# A nanobody against a CheX-like domain

The nanobody covered a mostly helical surface of its target, a chemotaxis phosphatase CheX-like domain-containing protein from Bacillales. Methionines and phenylalanines formed a hydrophobic patch there, bordered by acidic side chains and accessible backbone. All structures and effects on binding described here were computed, and none was measured.

Target sequence: MASSTAEKQHSKAITLLLNGTNASMKNIIPLQHNTGKAEMQGNTFSMEYGVLIGITGDVGGKLVLSGHSNTFRAIGKAMFGMPLEDDMLPSFSGELGNMIAGGLSTFISANEVHINITAPTLLQGNTVISGYKLAIKVTTAFEQAGDLSVYLMLD

Starting nanobody: QVQLQESGGGLVQPGGSLRLSCAASGFTVGSDPMSWVRQAPGEGREWVSSIGPALGTTYYADSVKGRFTIARDNVKNTLYLLMDSLKSDDTAVYYCARRELGKKEFSWGQGTQVTVSS

Here is the predicted structure of the unmutated complex.
Amino acid sequence: MASSTAEKQHSKAITLLLNGTNASMKNIIPLQHNTGKAEMQGNTFSMEYGVLIGITGDVGGKLVLSGHSNTFRAIGKAMFGMPLEDDMLPSFSGELGNMIAGGLSTFISANEVHINITAPTLLQGNTVISGYKLAIKVTTAFEQAGDLSVYLMLD
Amino acid sequence: QVQLQESGGGLVQPGGSLRLSCAASGFTVGSDPMSWVRQAPGEGREWVSSIGPALGTTYYADSVKGRFTIARDNVKNTLYLLMDSLKSDDTAVYYCARRELGKKEFSWGQGTQVTVSS
């Protein structure tokens, strides 16, 4: 009985985290887009460039944004109206991650799921991620910018 | 009825300093991405600096890095551009711009003229 109730709340939280993240990206990134299906990940996944944000509170885990550096640059241009210089790209990528995670936190609080987010961590280079119980990937194709993948990693 | 009103421009000698202000109404200056953009005579718009919402991460074009500082005052609901070590190449109309989250388009002010001349 307690396990069944906890499972329903956990499953609801996962769904809200996915929906909240997608809603947050749509609100923040002013580009036409097409969002793909959620994909369960195996024991590991890899990337070359991305941003990691920790999640604590009612649900523990991590949010990872991954994409080509040119995709982040194009998103920055859309958001600010002018191209960002290359030395500003890491700072912008972190800010984008922080904005998306903040929007997620606000979205799910309306459904009584409360989380805190950490400062963004930039991931550069050949990076392999492991150590999660569950990871779900959703890729959104933004017109003029390319693919931005979101990994929701749960403890 | 969102409004952005720039002020603080003027004539200044090379090496001088100015502080531009952008008074905002109809929204909270810390809630959206805000930018300074300039346009010199006969040229296209050039992005100068931006500040992100909430955390206030700042971004600068290479041409102004180290000389200009973007800041905001949430109490006065005002965005600032502090310009030091001004050069003749900085002569332009400076615009304050806001991109409301969830919208495609920017809101612009009317601009304030900065002239750096001997």
């Amino acid at each position: 009985m307690a396990s069944s109730t906890a499972e329903k709340q956990h499953s609801k939280a996962i769904t809200l985290l996915l929906n909240g993240t997608n809603a947050s990206m749509k609100n923040i990134i002013p580009l036409q887009h097409n969002t793909g299906k959620a994909e369960m990940q195996g024991n590991t996944f890899s990337m070359e460039y991305g941003v990691l944000i920790g999640i604590t509170g009612d649900v523990g885990g991590k949010l990872v944004l991954s994409g080509h550096s040119n995709t982040f640059r194009a998103i920055g241009k859309a958001m600010f109206g002018m191209p960002l210089e290359d030395d500003m790209l890491p700072s912008f990528s972190g800010e984008l991650g922080n904005m998306i995670a903040g929007g997620l936190s606000t979205f799910i609080s309306a459904n009584e799921v409360h989380i805190n987010i950490t400062a963004p961590t930039l991931l550069q280079g050949n990076t392999v991620i492991s150590g999660y119980k569950l990871a779900i990937k959703v890729t959104t194709a933004f017109e003029q910018a390319g693919d931005l993948s979101v990994y929701l990693m749960l403890d | 009825q969102v409004q952005l009103q720039e002020s603080g421009g003027g004539l200044v000698q090379p090496g001088g300093s100015l502080r531009l202000s952008c008074a905002a109404s109809g929204f909270t200056v810390g809630s959206d991405p805000m930018s300074w953009v300039r346009q010199a005579p006969g040229e296209g718009r050039e992005w100068v600096s931006s500040i992100g919402p909430a955390l206030g991460t700042t971004y600068y074009a290479d041409s102004v890095k180290g000389r200009f500082t973007i800041a905001r005052d949430n109490v006065k609901n005002t965005l600032y551009l502090l310009m030091d070590s001004l050069k003749s190449d900085d002569t332009a109309v400076y615009y304050c711009a806001r991109r409301e989250l969830g919208k495609k388009e920017f809101s612009w002010g009317q601009g304030t003229q900065v002239t750096v001349s001997s």

Numbering is sequential along each chain and follows no antibody scheme. Each mutant was made from and compared with the template, meaning the best design up to that point.

## P33L/L101I

Binder Pro33 in CDR1 rested on target Phe80, and Leu101 in CDR3 on target Met99. The mutant was predicted to bind worse. It had no reliable pose, so either the added bulk or the altered branching could have spoiled the fit.

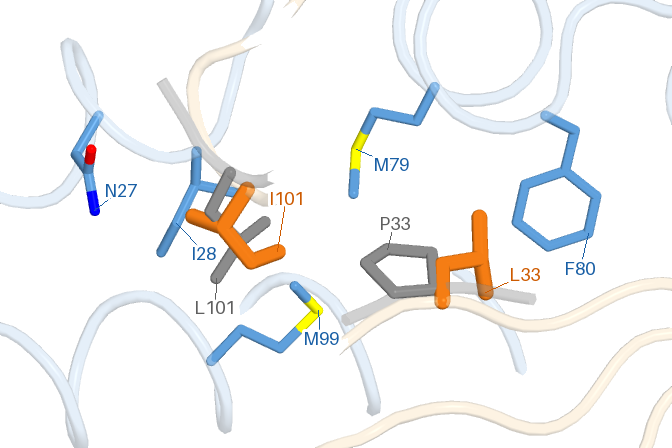
P33L/L101I near target Ile28, Phe80 and Met99, with old side chains gray, new ones orange and target residues blue. These views use one predicted model apiece and draw its polar contacts as dashes; some don't hold up in repeat predictions, and the text doesn't count them.

## G52L/G102P

Gly52 in CDR2 grazed target Glu95, while Gly102 in CDR3 shared a backbone hydrogen bond with target Asn27. The modelled interaction got far weaker, leaving no trustworthy pose. Proline lacks an amide hydrogen and may have disrupted that pairing, though its effect was not isolated.

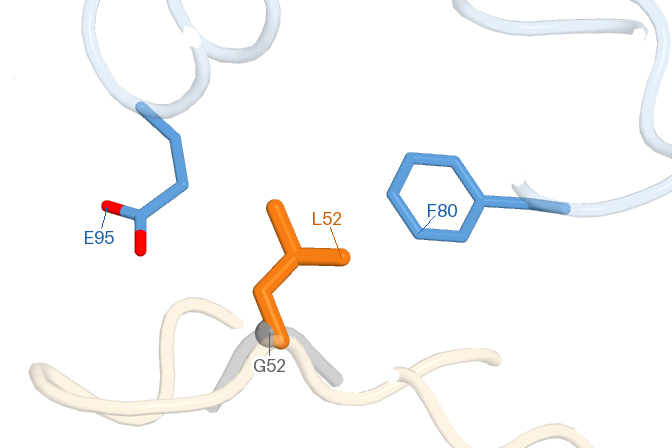
G52L beside target Phe80 and Glu95.

## S50H/G52M

In CDR2, Ser50 touched target Phe80, and Gly52 hardly reached target Glu95. These edits were predicted to strengthen binding, and both entered the template. His50 kept the Phe80 contact, while Met52 spanned target Phe80, Phe92 and Glu95. Binder Leu55 gained a backbone hydrogen bond to Glu95, and binder Tyr59 bonded to the backbone of Phe92. Flexible methionine plausibly filled space that glycine had left empty, but histidine may also have contributed.

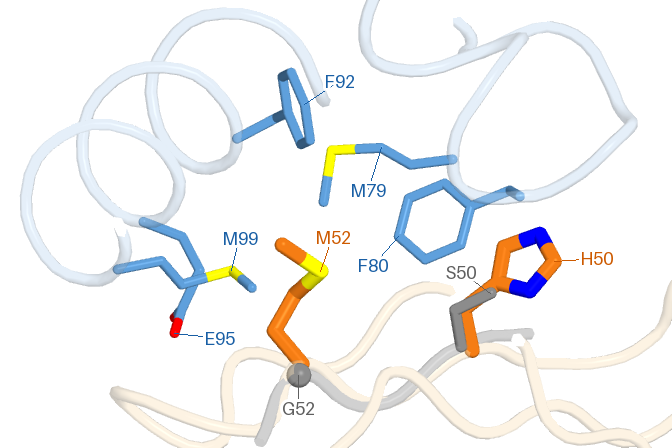
S50H/G52M with target Phe80, Phe92 and Glu95.

## T57S

Thr57 in CDR2 formed a hydrogen bond with target Glu95. The edit was predicted to be harmless but brought no gain, so the template stood. Ser57 preserved that bond and added one through its backbone, suggesting that threonine's methyl group was dispensable.

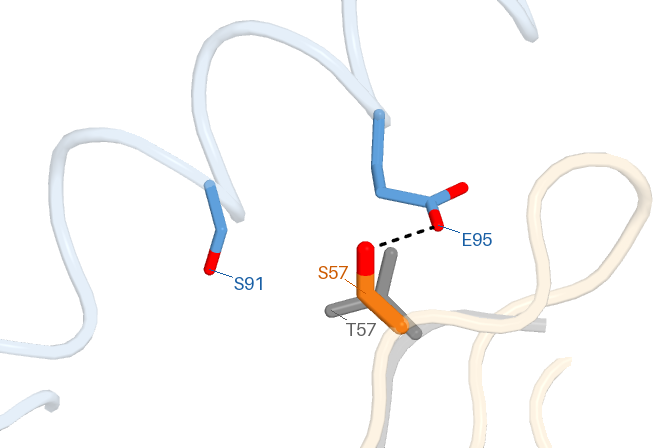
T57S beside target Ser91 and Glu95.

## M52I/R99W

Binder Met52 lay against target Phe80, Phe92 and Glu95. Arg99 in CDR3 hydrogen-bonded to the target backbone at Ile28 and Met79 and also touched Pro30. Predicted binding became much weaker, and the nanobody could not be placed with confidence. Tryptophan probably could not reproduce arginine's bonds, and isoleucine's shorter reach may have added to the cost.

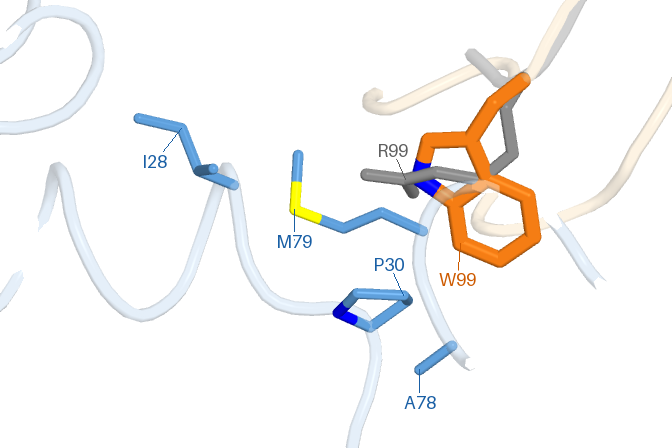
R99W laid onto the earlier design's pose, near target Ile28, Pro30, Ala78 and Met79.

## Y59N/F106H

Tyr59 in CDR2 nestled among target Phe80, Met88 and Phe92, bonding to the backbone of the last. Phe106 in CDR3 covered target Phe80 and Gly81. The pair was predicted to be very harmful. No dependable pose emerged, but smaller, more polar residues would be expected to suit this greasy patch poorly.

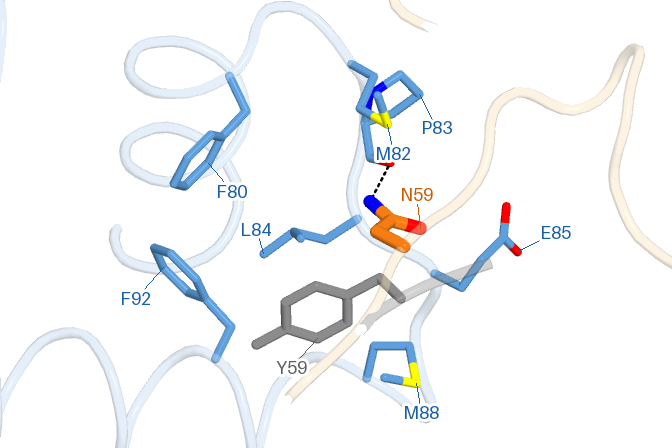
Y59N among target Phe80, Met82, Met88 and Phe92.

## Y59T

This edit changed only binder Tyr59, the neighbour of target Phe80, Met88 and Phe92. It was predicted to weaken binding greatly. The pose was uncertain, and threonine was probably too short to replace the ring's packing.

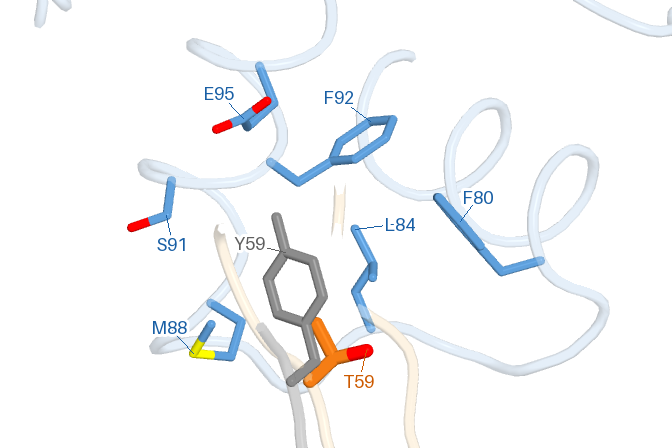
Y59T with target Phe80, Met88, Ser91 and Phe92.

## T57S/K104R

Binder Thr57 bonded to target Glu95, and Lys104 in CDR3 leaned on target Pro30. The modelled interaction stayed about the same, and neither edit was kept. Ser57 again bonded to Glu95, and Arg104 added a hydrogen bond to the backbone of Pro30. Binder Leu55 lost its bond to Glu95, so gains and losses may have cancelled.

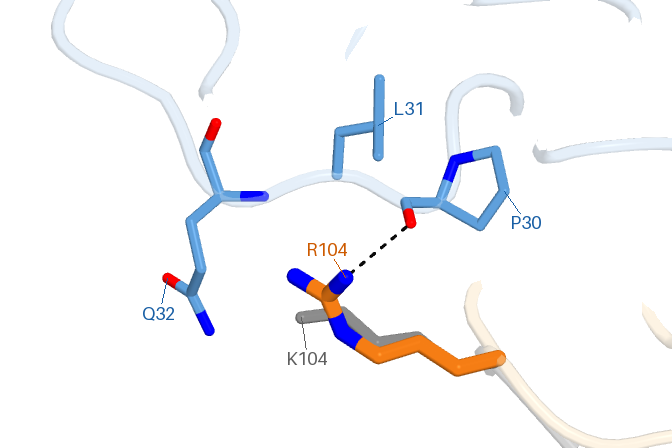
K104R beside target Pro30, Leu31 and Gln32.

## Y59G/G102D

Binder Tyr59 sat on the hydrophobic patch, and binder Gly102 paired with the backbone of target Asn27. This mutant was predicted to bind far worse and had no credible pose. Losing the ring was a likely cause, as with Y59T, while the aspartate's share remained unknown.

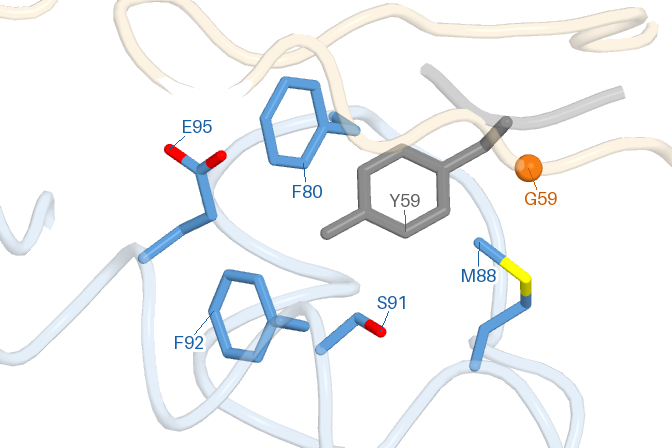
Y59G near target Phe80, Met88 and Phe92.

## T57H/R99F

Both binder residues made hydrogen bonds, Thr57 to target Glu95 and Arg99 to the target backbone at Ile28 and Met79. The edits were predicted to be harmful, and the binding geometry was unresolved. Phenylalanine's side chain cannot donate hydrogen bonds, and histidine may have been too bulky beside Glu95.

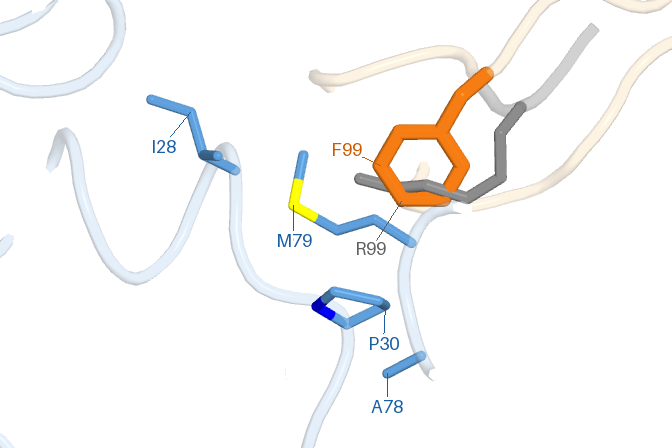
R99F with target Ile28, Pro30, Ala78 and Met79.

## L101M/K104I

In CDR3, Leu101 contacted target Ile28 and Met99, and Lys104 met target Pro30. The modelled interaction got weaker. Met101 retained both partners, but Ile104 only brushed Pro30, which also lost its contact with binder Arg99. The contacts did not clearly explain the decline.

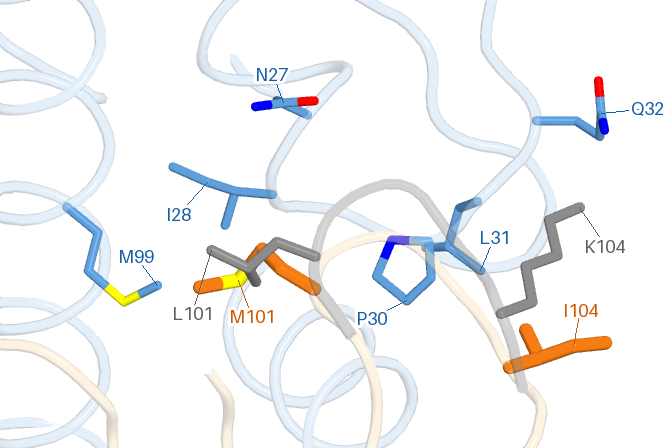
L101M/K104I near target Ile28, Pro30 and Met99.

## M52Y/A54W

Binder Met52 touched target Phe80, Phe92 and Glu95. Ala54, also in CDR2, lay against target Asn98 and Met99, its backbone bonded to Glu95. The mutant was predicted to bind much worse. No convincing pose was found, perhaps because two large rings overcrowded a closely fitting loop.

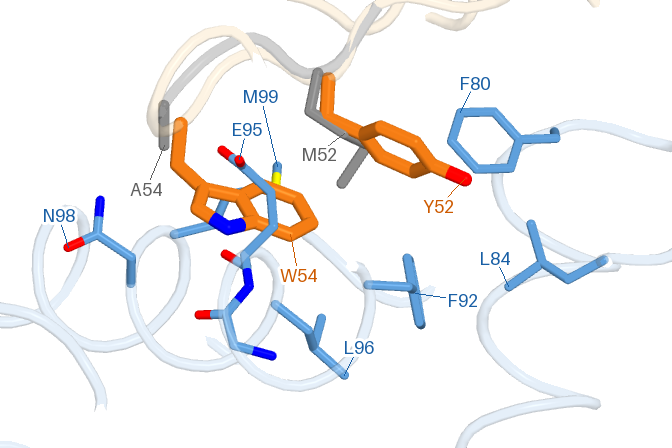
M52Y/A54W laid onto the earlier design's pose, with target Phe80, Phe92, Glu95, Asn98 and Met99.

## A54R/K103M

Binder Ala54 fitted against target Glu95, Asn98 and Met99, whereas Lys103 in CDR3 only skimmed target Pro30. This combination was predicted to weaken binding. Arg54 made a hydrogen bond to Asn98 but gave up alanine's packing and backbone bond, and Met103 remained peripheral. A long side chain at 54 may have pushed CDR2 off the helix.

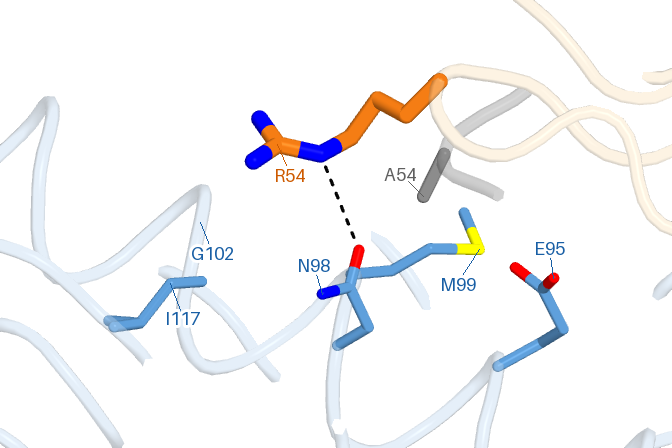
A54R beside target Glu95, Asn98 and Met99.

## G56N/L101F

Gly56 in CDR2 made slight contact with target Glu95, and binder Leu101 bridged target Ile28 and Met99. Predicted binding was worse. The pose shifted: Asn56 gained a backbone bond to Glu95, while Phe101 left leucine's partners for the target's Gly102 and Gly103. Binder Pro53 and Leu55 lost packing too, suggesting that the new residues did not fit the original arrangement.

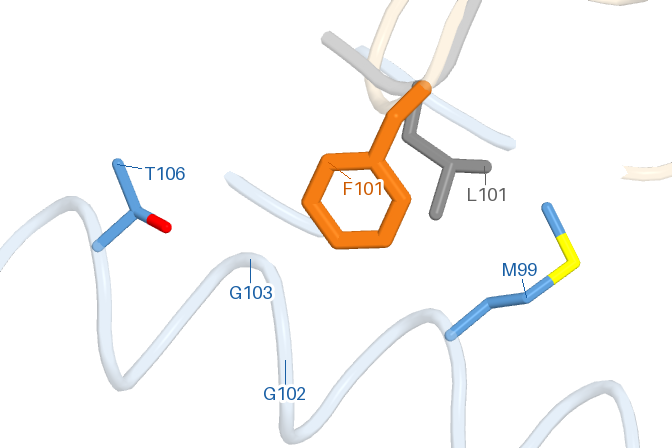
L101F near target Met99, Gly102, Gly103 and Thr106, with the old binder laid onto the new pose.

## T57S/K104V

The template still had Thr57 bonded to target Glu95 and Lys104 against target Pro30. The mutant was predicted to bind better and became the template. Ser57 packed against Glu95 and bonded to it through the backbone, while Val104 scarcely met Pro30. Binder Pro33 and Arg99 gained contact with target Phe80, and binder Gly102 switched its backbone partner from target Asn27 to Ile28.

Because T57S alone had been neutral, valine probably made the difference, at least alongside serine. It may have let CDR3 settle differently. Merely releasing Pro30 seemed insufficient, since Ile104 had also done that.

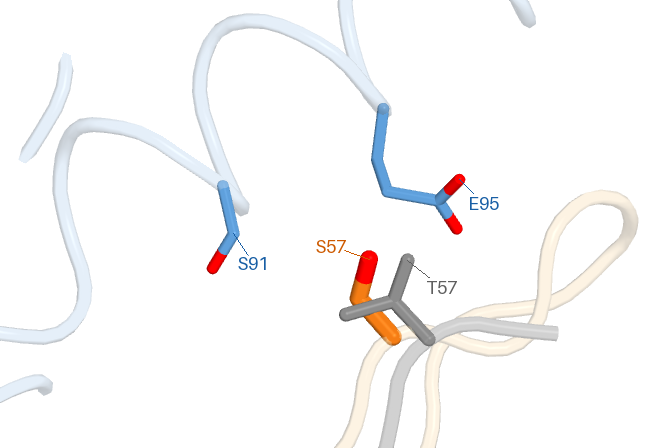
T57S with target Ser91 and Glu95.

## E100R

Glu100 in CDR3 had no persistent contact with the target. The edit was predicted to be helpful and was carried forward. Arg100 had no lasting contact either, although binder Pro33 now reached target Met79. Direct contacts did not explain the gain, but the charge reversal may have suited the acidic target or adjusted the loop.

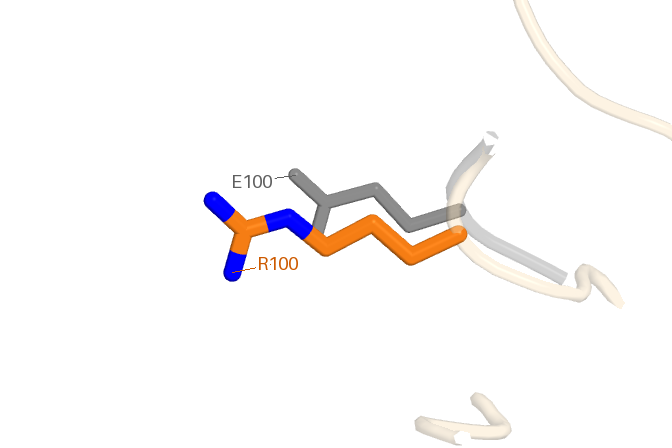
E100R, with no target residue close enough to be drawn.

## E105P/F106Q

In CDR3, Glu105 had no stable target partner, and Phe106 now rested on target Gly81 and Met82. The modelled interaction got far weaker, with no reliable pose. Proline may have distorted the loop, or glutamine may have failed to replace the aromatic packing.

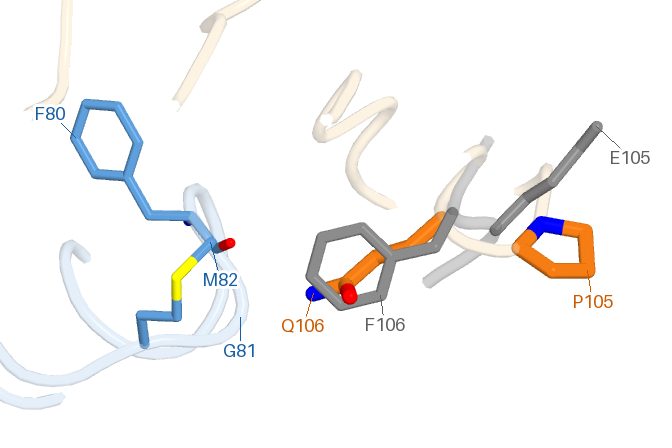
E105P/F106Q laid onto the earlier design's pose, near target Phe80, Gly81 and Met82.

## S50H/G52M/T57S/E100R/K104V

The best design overall carried these five edits. It was predicted to bind far better than the starting nanobody, with moderate confidence in the modelled interface.

Final sequence: QVQLQESGGGLVQPGGSLRLSCAASGFTVGSDPMSWVRQAPGEGREWVSHIMPALGSTYYADSVKGRFTIARDNVKNTLYLLMDSLKSDDTAVYYCARRRLGKVEFSWGQGTQVTVSS

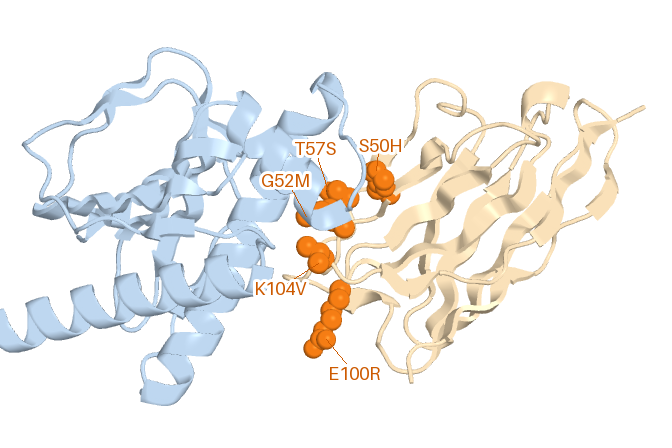
The whole final complex, with the target pale blue, the binder pale orange and side chains that differ from the start as orange spheres.

The predictions favored hydrophobic cover over target Phe80, Met88 and Phe92. Binder Tyr59 had the clearest support, supplying both a ring for packing and hydrogen bonds. His50 and the flexible Met52 were favored as a pair, while Phe106 covered target Gly81 and Met82, and Leu101 bridged target Ile28 and Met99.

Around this core, the preferred binder had a small hydroxyl residue at 57 for target Ser91 and Glu95, with Arg99 and Gly102 bonding to the target backbone. Framework Lys65 kept a salt bridge to target Asp87 but was never varied. Arginine at 100 and valine at 104 were favored despite little direct contact.

The predictions argued against shrinking Tyr59. On the less certain evidence of paired edits, they also disfavored bulky residues at 54, aromatic rings at 52, 99 or 101, polar replacements for Phe106, and proline at 102 or 105.